# A nanobody against an archaeal retroviral aspartyl protease

The nanobody covers a surface of this protease built from several strands and their neighboring loops, where hydrophobic patches lie among acidic side chains. The effects described here, structures and outcomes alike, are computed and may not reflect real binding.

Target: MVRRFDRIRIYKDERLLEVDALFDTGSSESYLAERVAEKVGYERYEEPLKVPLAVESYDAEIIGYSTCFLEIAGYRLPTIKALGVIKGLRVDAIVGIDIIEPYEITLEKDRITYKRSPPGPYLF

Starting nanobody: QVQLQQSGGGLVQAGGSLRLSCAASGRTSSILVVGWFRQAPGKEREFVGGILGPGGSTTYADSVRGRFTISRDDAKATVYLQMNSLKPEDTAVYYCATLLSFDPRRRPSQDYIWGQGTQVTVSS

Predicted starting complex, target first:
Amino acid sequence: MVRRFDRIRIYKDERLLEVDALFDTGSSESYLAERVAEKVGYERYEEPLKVPLAVESYDAEIIGYSTCFLEIAGYRLPTIKALGVIKGLRVDAIVGIDIIEPYEITLEKDRITYKRSPPGPYLF
Amino acid sequence: QVQLQQSGGGLVQAGGSLRLSCAASGRTSSILVVGWFRQAPGKEREFVGGILGPGGSTTYADSVRGRFTISRDDAKATVYLQMNSLKPEDTAVYYCATLLSFDPRRRPSQDYIWGQGTQVTVSS
């Protein structure tokens, strides 16, 4: 499990928000805090989902999802991403292996980089 | 499983119109996002527009806003791209793609299913 913070940009419906994201290879999926999702917009589930979340050391309550574009390390990812929305998440966002691995994102000692620069467009 | 079948396209004079279709089959209830993308010769594939989630909100790239309209027929599980006021620079292979529903208990959440592509050629 490797963890690193970096700034990301979130684009949705002509809104742009910049947040600190935790890059976490221990998370299979990517998430937004509810407070962040309220600013960009999200869809609520009828019933929250409960899933294990390594960074919180307990089952997280996922109350919905947001569909958005992400910019990571200066590169806007080419497809819309779906991020789960967690009630009470202590970090603004989690970038999990669902994004880290396909885009070959590397968690360097002091920065986030891409193994191949620029990332290939075939990662759609 | 979900499969996408595209239709429409072809040759049209500048200023003309075309409508592309993207028909989904299989487990269509799992479709979360339907996006349209295009790739011109020698260029990277780019986002054109999409329908974001069950509420049906749409978003468009700046280059097509006001000229292209996306609509959905839920009974036919089909999404349409209406292209008006076509320009030679709209010449490309157009792809529809779908992002399946976000459910972190059913991995992976960021997989897109792509249609086969259809050629649109706009002559001056």

Numbering is sequential along each chain rather than by an antibody scheme. Each candidate is compared with the parent sequence, the best design so far.

## 1. V33Y, F102P, P108S, S109G

In this variant, the binder's predicted hold on the target is weaker. In the parent sequence, Val33 of CDR1 rests on target Thr67 and Ile80. In CDR3, Phe102 lies against target Tyr65, Ala82, Leu83 and Gly84, while Ser109 hydrogen-bonds to target Glu29 and Pro108 grazes it. The candidate cannot be placed reliably, and no swap can be blamed individually.

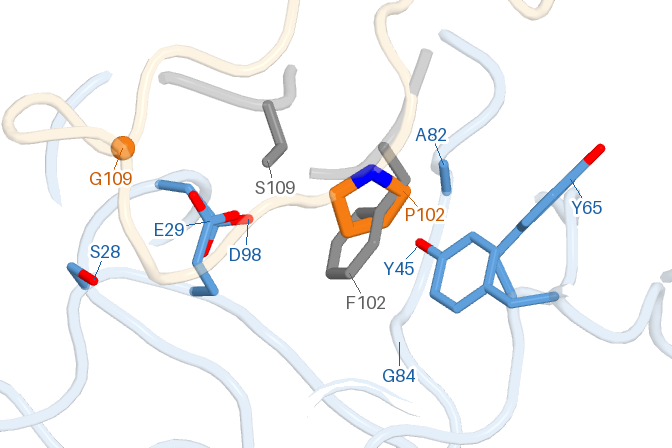
F102P and S109G near target Glu29, Tyr65 and Ala82, with old side chains gray, new ones orange and target residues blue. Only one of the repeated predictions is pictured each time, with dashes for its possible hydrogen bonds; the discussion ignores those that don't recur across predictions.

## 2. L52G, D103N, P104G, P108K

These swaps strongly disfavor predicted binding. Leu52 of CDR2 loses the side chain that meets target Ile80, and Pro104 loses the ring that meets target Leu49, Val51 and Ile62. Binder Asp103 and Pro108 are peripheral. The glycines may cost both packing and rigidity, but the candidate's placement is uncertain.

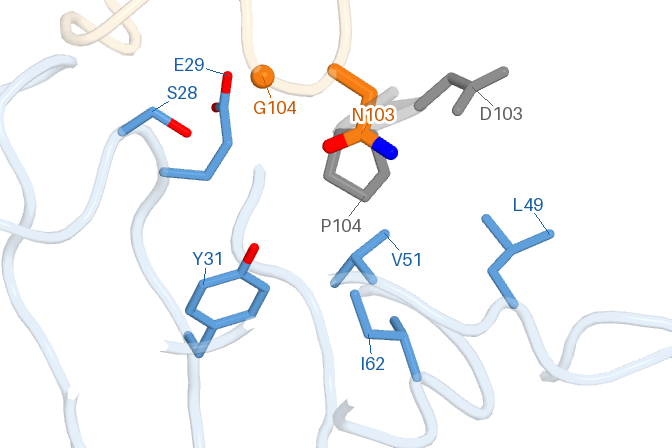
P104G and D103N overlaid on the parent pose, near target Leu49, Val51 and Ile62.

## 3. P54A

If P54A is introduced, predicted binding is impaired. Pro54 of CDR2 only brushes target Tyr65, which hardly explains why the candidate has no dependable pose. The proline may help shape its loop.

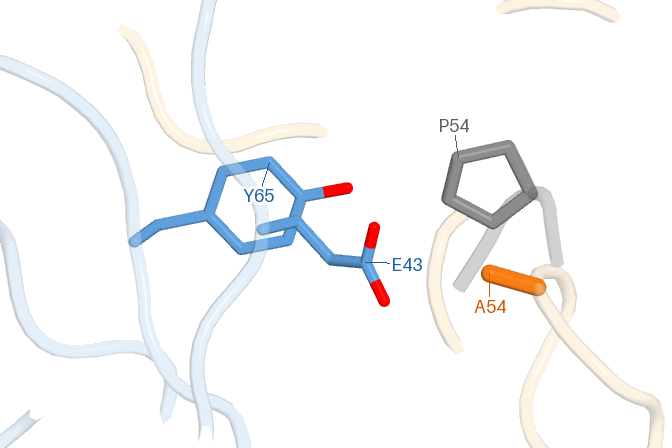
P54A near target Glu43 and Tyr65.

## 4. P104E, R105Q, R107N, Y112N

This binder is expected to bind much more weakly than the parent sequence. A charge replaces Pro104 at a hydrophobic patch, and shorter residues replace Arg105 and Arg107, which contact target Leu49 and Ser28 respectively. Binder Tyr112 lies on target Thr79 and Ile80 and hydrogen-bonds to the latter's backbone. Lost packing is a plausible cause, though no clear pose emerges.

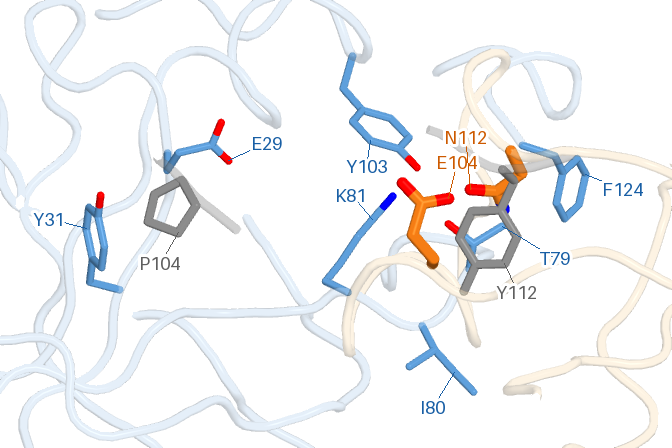
P104E and Y112N overlaid on the parent pose, with target Glu29, Thr79 and Ile80.

## 5. P104N

In the P104N variant, the predicted hold is about unchanged. The binder shifts, and Asn104 makes no lasting contact. Binder Phe102 leaves target Tyr45 and Tyr65, and Leu32 leaves target Thr67. In apparent compensation, binder Arg106 hydrogen-bonds with the target at Tyr45 and Glu47, and Arg107 meets target Glu29. The swap is not kept.

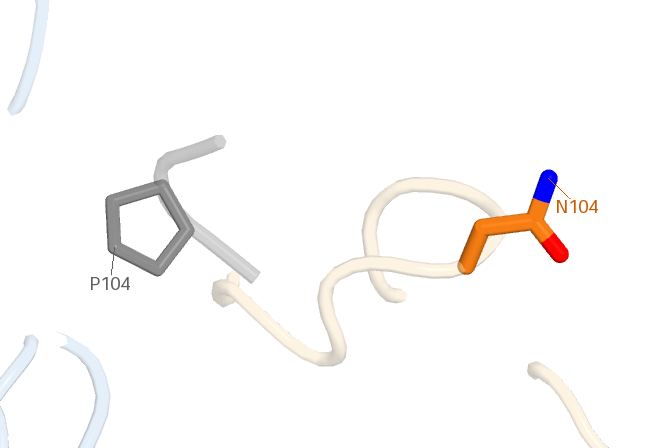
P104N, with the old binder overlaid on the new pose.

## 6. L52R, P54A, R107P, Q110N

Together, these swaps strongly favor predicted binding. Where Leu52 met target Ile80, Arg52 forms a salt bridge with target Asp13 and hydrogen-bonds to Thr67 through both side chain and backbone, despite lying against the like-charged Lys12. Ala54, unfavorable alone, now sits against target Glu43. Pro107 gives up arginine's contact with target Ser28 and skims Glu29. The shorter Asn110 preserves glutamine's hydrogen bonds to target Asp98 and the Ala82 backbone. All four swaps enter the new parent sequence.

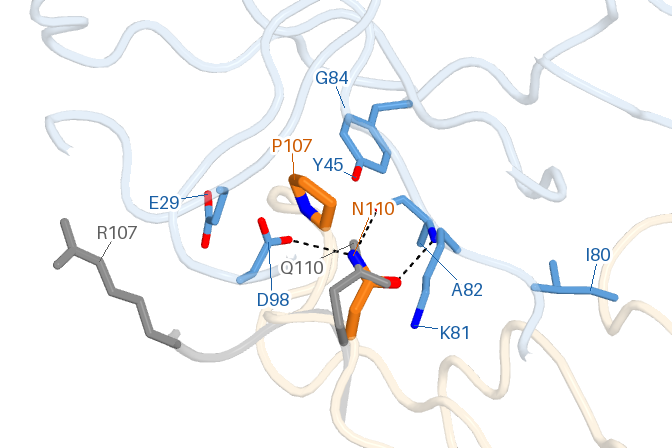
Q110N and R107P near target Glu29, Lys81, Ala82 and Asp98.

## 7. R52L

If leucine is restored at position 52, predicted binding is severely impaired, and the pose becomes unreliable. Leucine can neither pair with target Asp13 nor hydrogen-bond to Thr67 through its side chain. The preceding gain therefore depends on Arg52, although the other swaps may contribute alongside it.

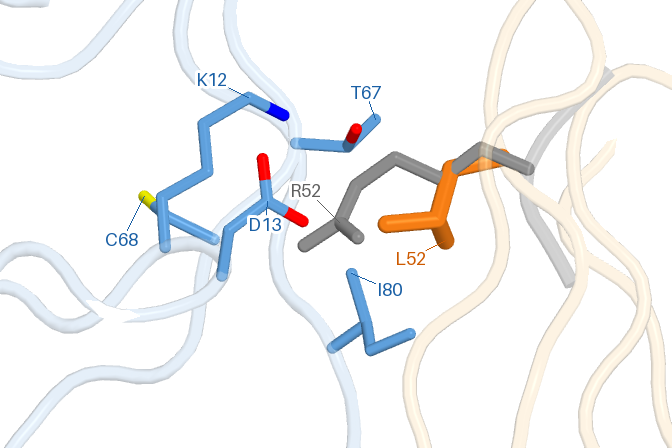
R52L near target Lys12, Asp13, Thr67 and Ile80.

## 8. S109K

With S109K, the binder is expected to bind more strongly than the parent sequence. Ser109 now only skirts target Glu29 and Asp98, and lysine likewise makes just glancing contact with these and Ser28. Its positive charge may suit the acidic surroundings even without a salt bridge. Nearby, binder Arg106 gains a backbone hydrogen bond to target Tyr45, and Pro107 settles against target Glu29 and Tyr31. Lys109 is carried forward.

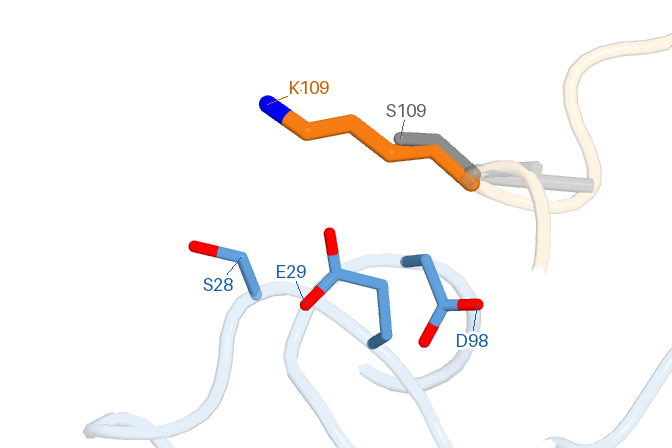
S109K near target Ser28, Glu29 and Asp98.

## 9. P104G

In the P104G variant, the predicted hold is much weaker. Proline and glycine alike make only marginal contact with target Tyr45, but the binder shifts. Its Arg106 loses a salt bridge to target Glu29, the hydrogen bond to Tyr45 and packing against Leu49. Since asparagine was tolerated in an earlier parent sequence, glycine's unusual flexibility may be the problem.

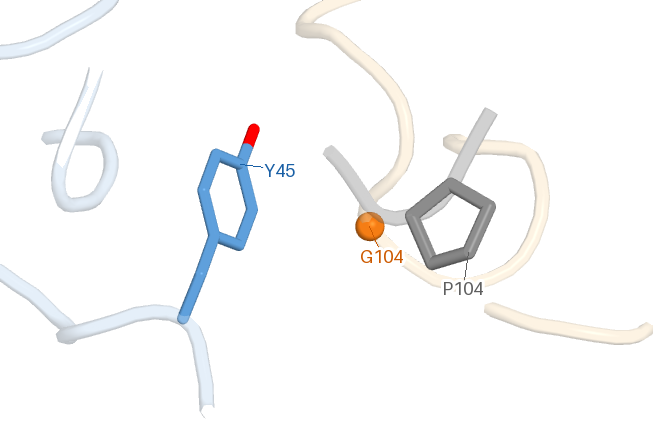
P104G beside target Tyr45.

## 10. R52Q

R52Q in CDR2 strongly disfavors predicted binding and leaves the placement in doubt. Glutamine could hydrogen-bond to target Thr67, but it is shorter than arginine and cannot form the salt bridge to Asp13. Taken with leucine, this suggests that the position needs charge, reach or both.

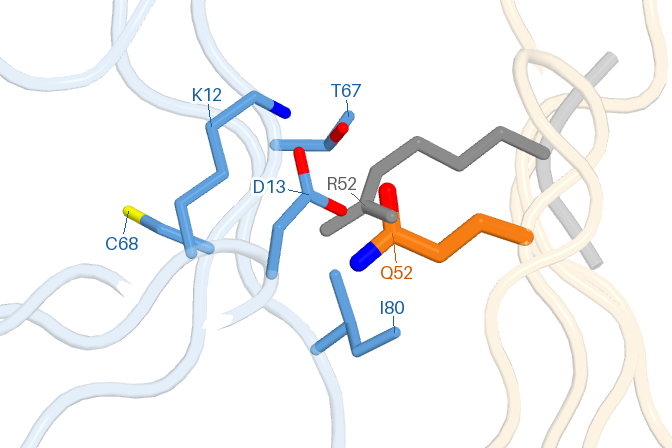
R52Q near target Lys12, Asp13 and Thr67.

## 11. V33Y, P104E, P107F, K109R

If these swaps are introduced, predicted binding suffers badly. Binder Pro107 fits against target Glu29, Tyr31, Ile62 and Gly84, and Val33 against Thr67 and Ile80, so aromatic rings may crowd either site. Glu104 also removes a loop constraint, while Arg109 retains the charge. Without a trustworthy pose, these effects cannot be separated.

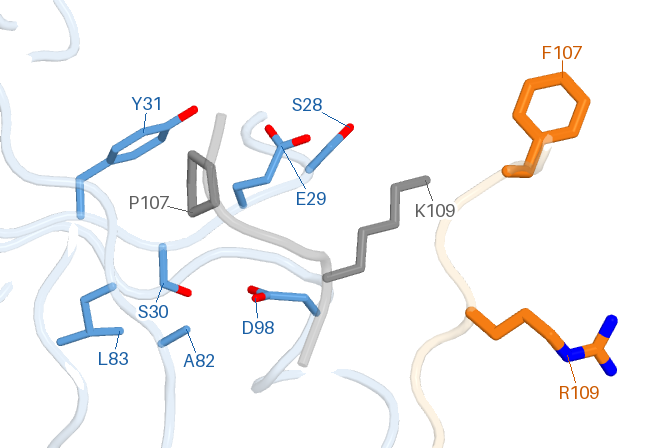
P107F and K109R overlaid on the parent pose, near target Glu29, Tyr31 and Asp98.

## 12. N110K

With N110K, the binder is expected to bind far more weakly than the parent sequence. Asn110 nestles against target Lys81 and Ala82, hydrogen-bonding to Asp98 and the Ala82 backbone. Lysine might seem a good partner for Asp98, but it lacks the amide shared by asparagine and glutamine and may be repelled by Lys81. No convincing pose results.

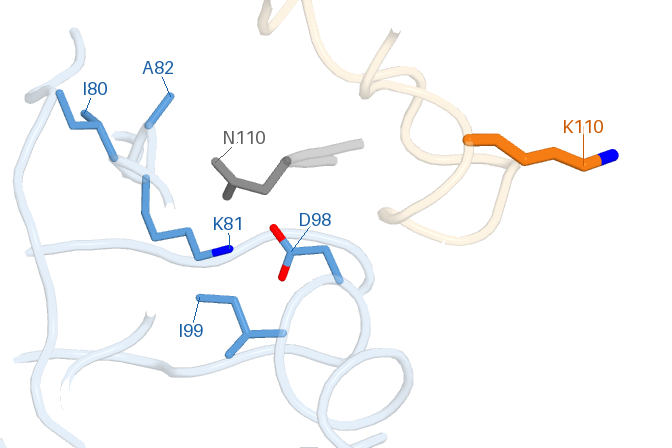
N110K overlaid on the parent pose, near target Lys81, Ala82 and Asp98.

## 13. V33Y, R106M, P107F, N110K

In this variant, the predicted hold is much weaker and the pose unresolved. Methionine might preserve Arg106's packing on target Leu49 and Ile62, but not its salt bridge to Glu29. The possible crowding at binder positions 33 and 107 recurs. Because N110K alone is very damaging, little can be concluded about the other swaps.

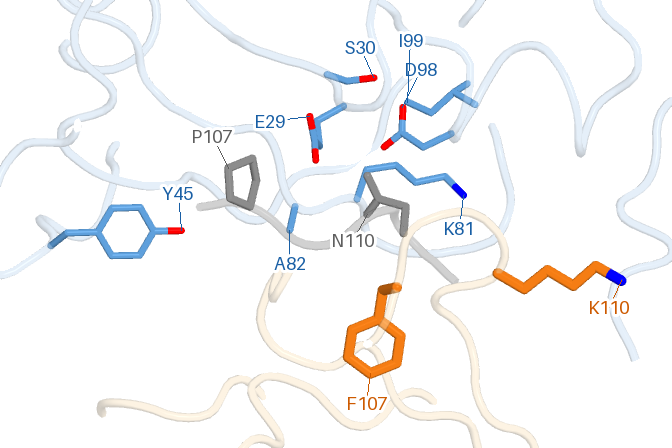
P107F and N110K overlaid on the parent pose, near target Glu29, Lys81 and Asp98.

## 14. R52T, P108L, K109Q, N110E

This combination heavily disfavors predicted binding. Thr52 cannot form a salt bridge with target Asp13, Leu108 replaces a proline resting on target Ala82, and Gln109 removes a positive charge. Glu110 would bring negative charge toward target Asp98. Any of these could matter, and the candidate has no settled placement.

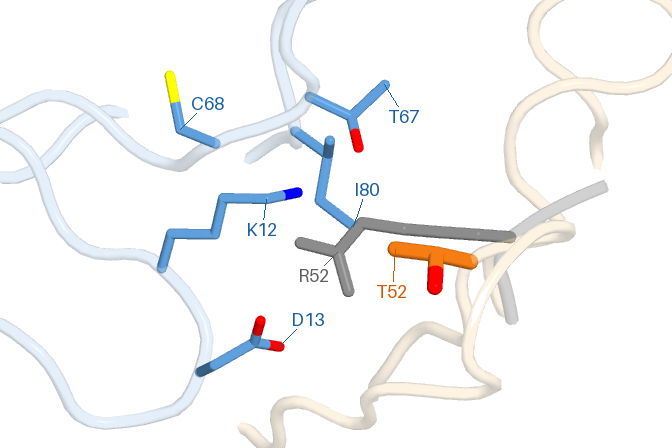
R52T near target Lys12, Asp13 and Thr67.

## 15. L32A, R105F, P107E, Y112H

If these swaps are introduced, predicted binding is greatly impaired. Ala32 and His112 offer less surface to target Tyr65 and Ile80 respectively, and Phe105 replaces an arginine lying on target Leu49. Glu107 puts an acid where proline meets target Glu29, so repulsion is plausible, although the pose is too uncertain to confirm it.

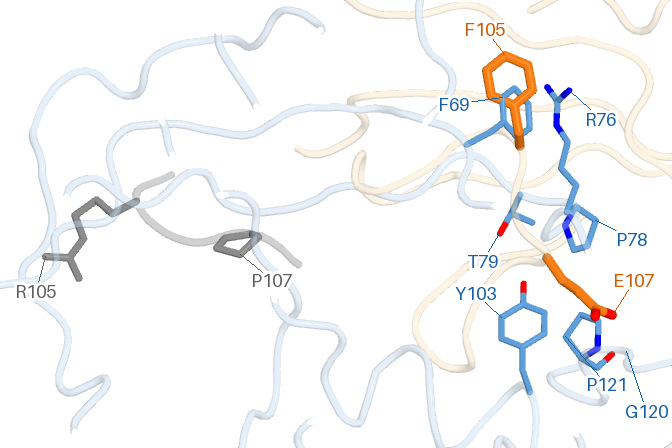
P107E and R105F overlaid on the parent pose, with target Phe69, Arg76 and Pro78.

## The resulting design

Candidate 8 is the best overall, carrying L52R, P54A, R107P, S109K and Q110N. Its interface is modelled with confidence, and its predicted binding is far better than the starting nanobody's.

Final nanobody: QVQLQQSGGGLVQAGGSLRLSCAASGRTSSILVVGWFRQAPGKEREFVGGIRGAGGSTTYADSVRGRFTISRDDAKATVYLQMNSLKPEDTAVYYCATLLSFDPRRPPKNDYIWGQGTQVTVSS

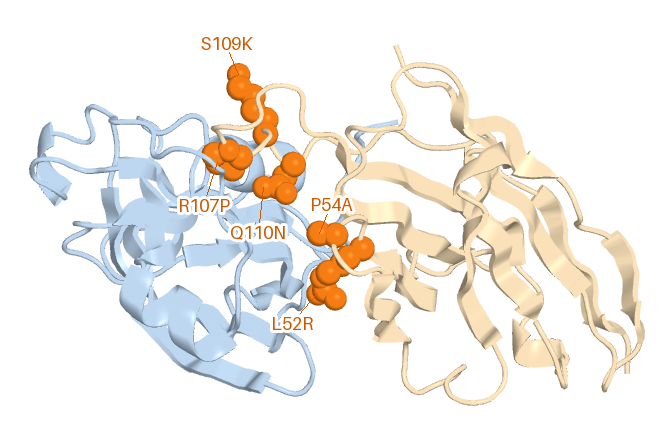
The final complex, with the target pale blue, the binder pale orange and changed side chains as orange spheres.

## What this target wants

The predictions favor positive charge facing the target's acidic residues. The clearest case is binder Arg52, reaching target Asp13 and Thr67. Binder Arg106 pairs with target Glu29, and Lys109 helps at the edge. Position 110 appears to suit a neutral amide that bonds to target Ala82 and Asp98.

Packing completes the modelled interface. Binder Val33 and Tyr112 cover target Ile80, Pro107 fits against target Tyr31 and Ile62, and framework Phe37, Phe47 and Trp114 meet target Thr79, Phe69 and Phe124 respectively.

The predictions argue against leucine or glutamine at binder position 52, glycine at 104 and lysine at 110. More tentatively, since these swaps appear only in combinations, they also discourage aromatic rings at 33 and 107 and acids facing target Glu29 or Asp98.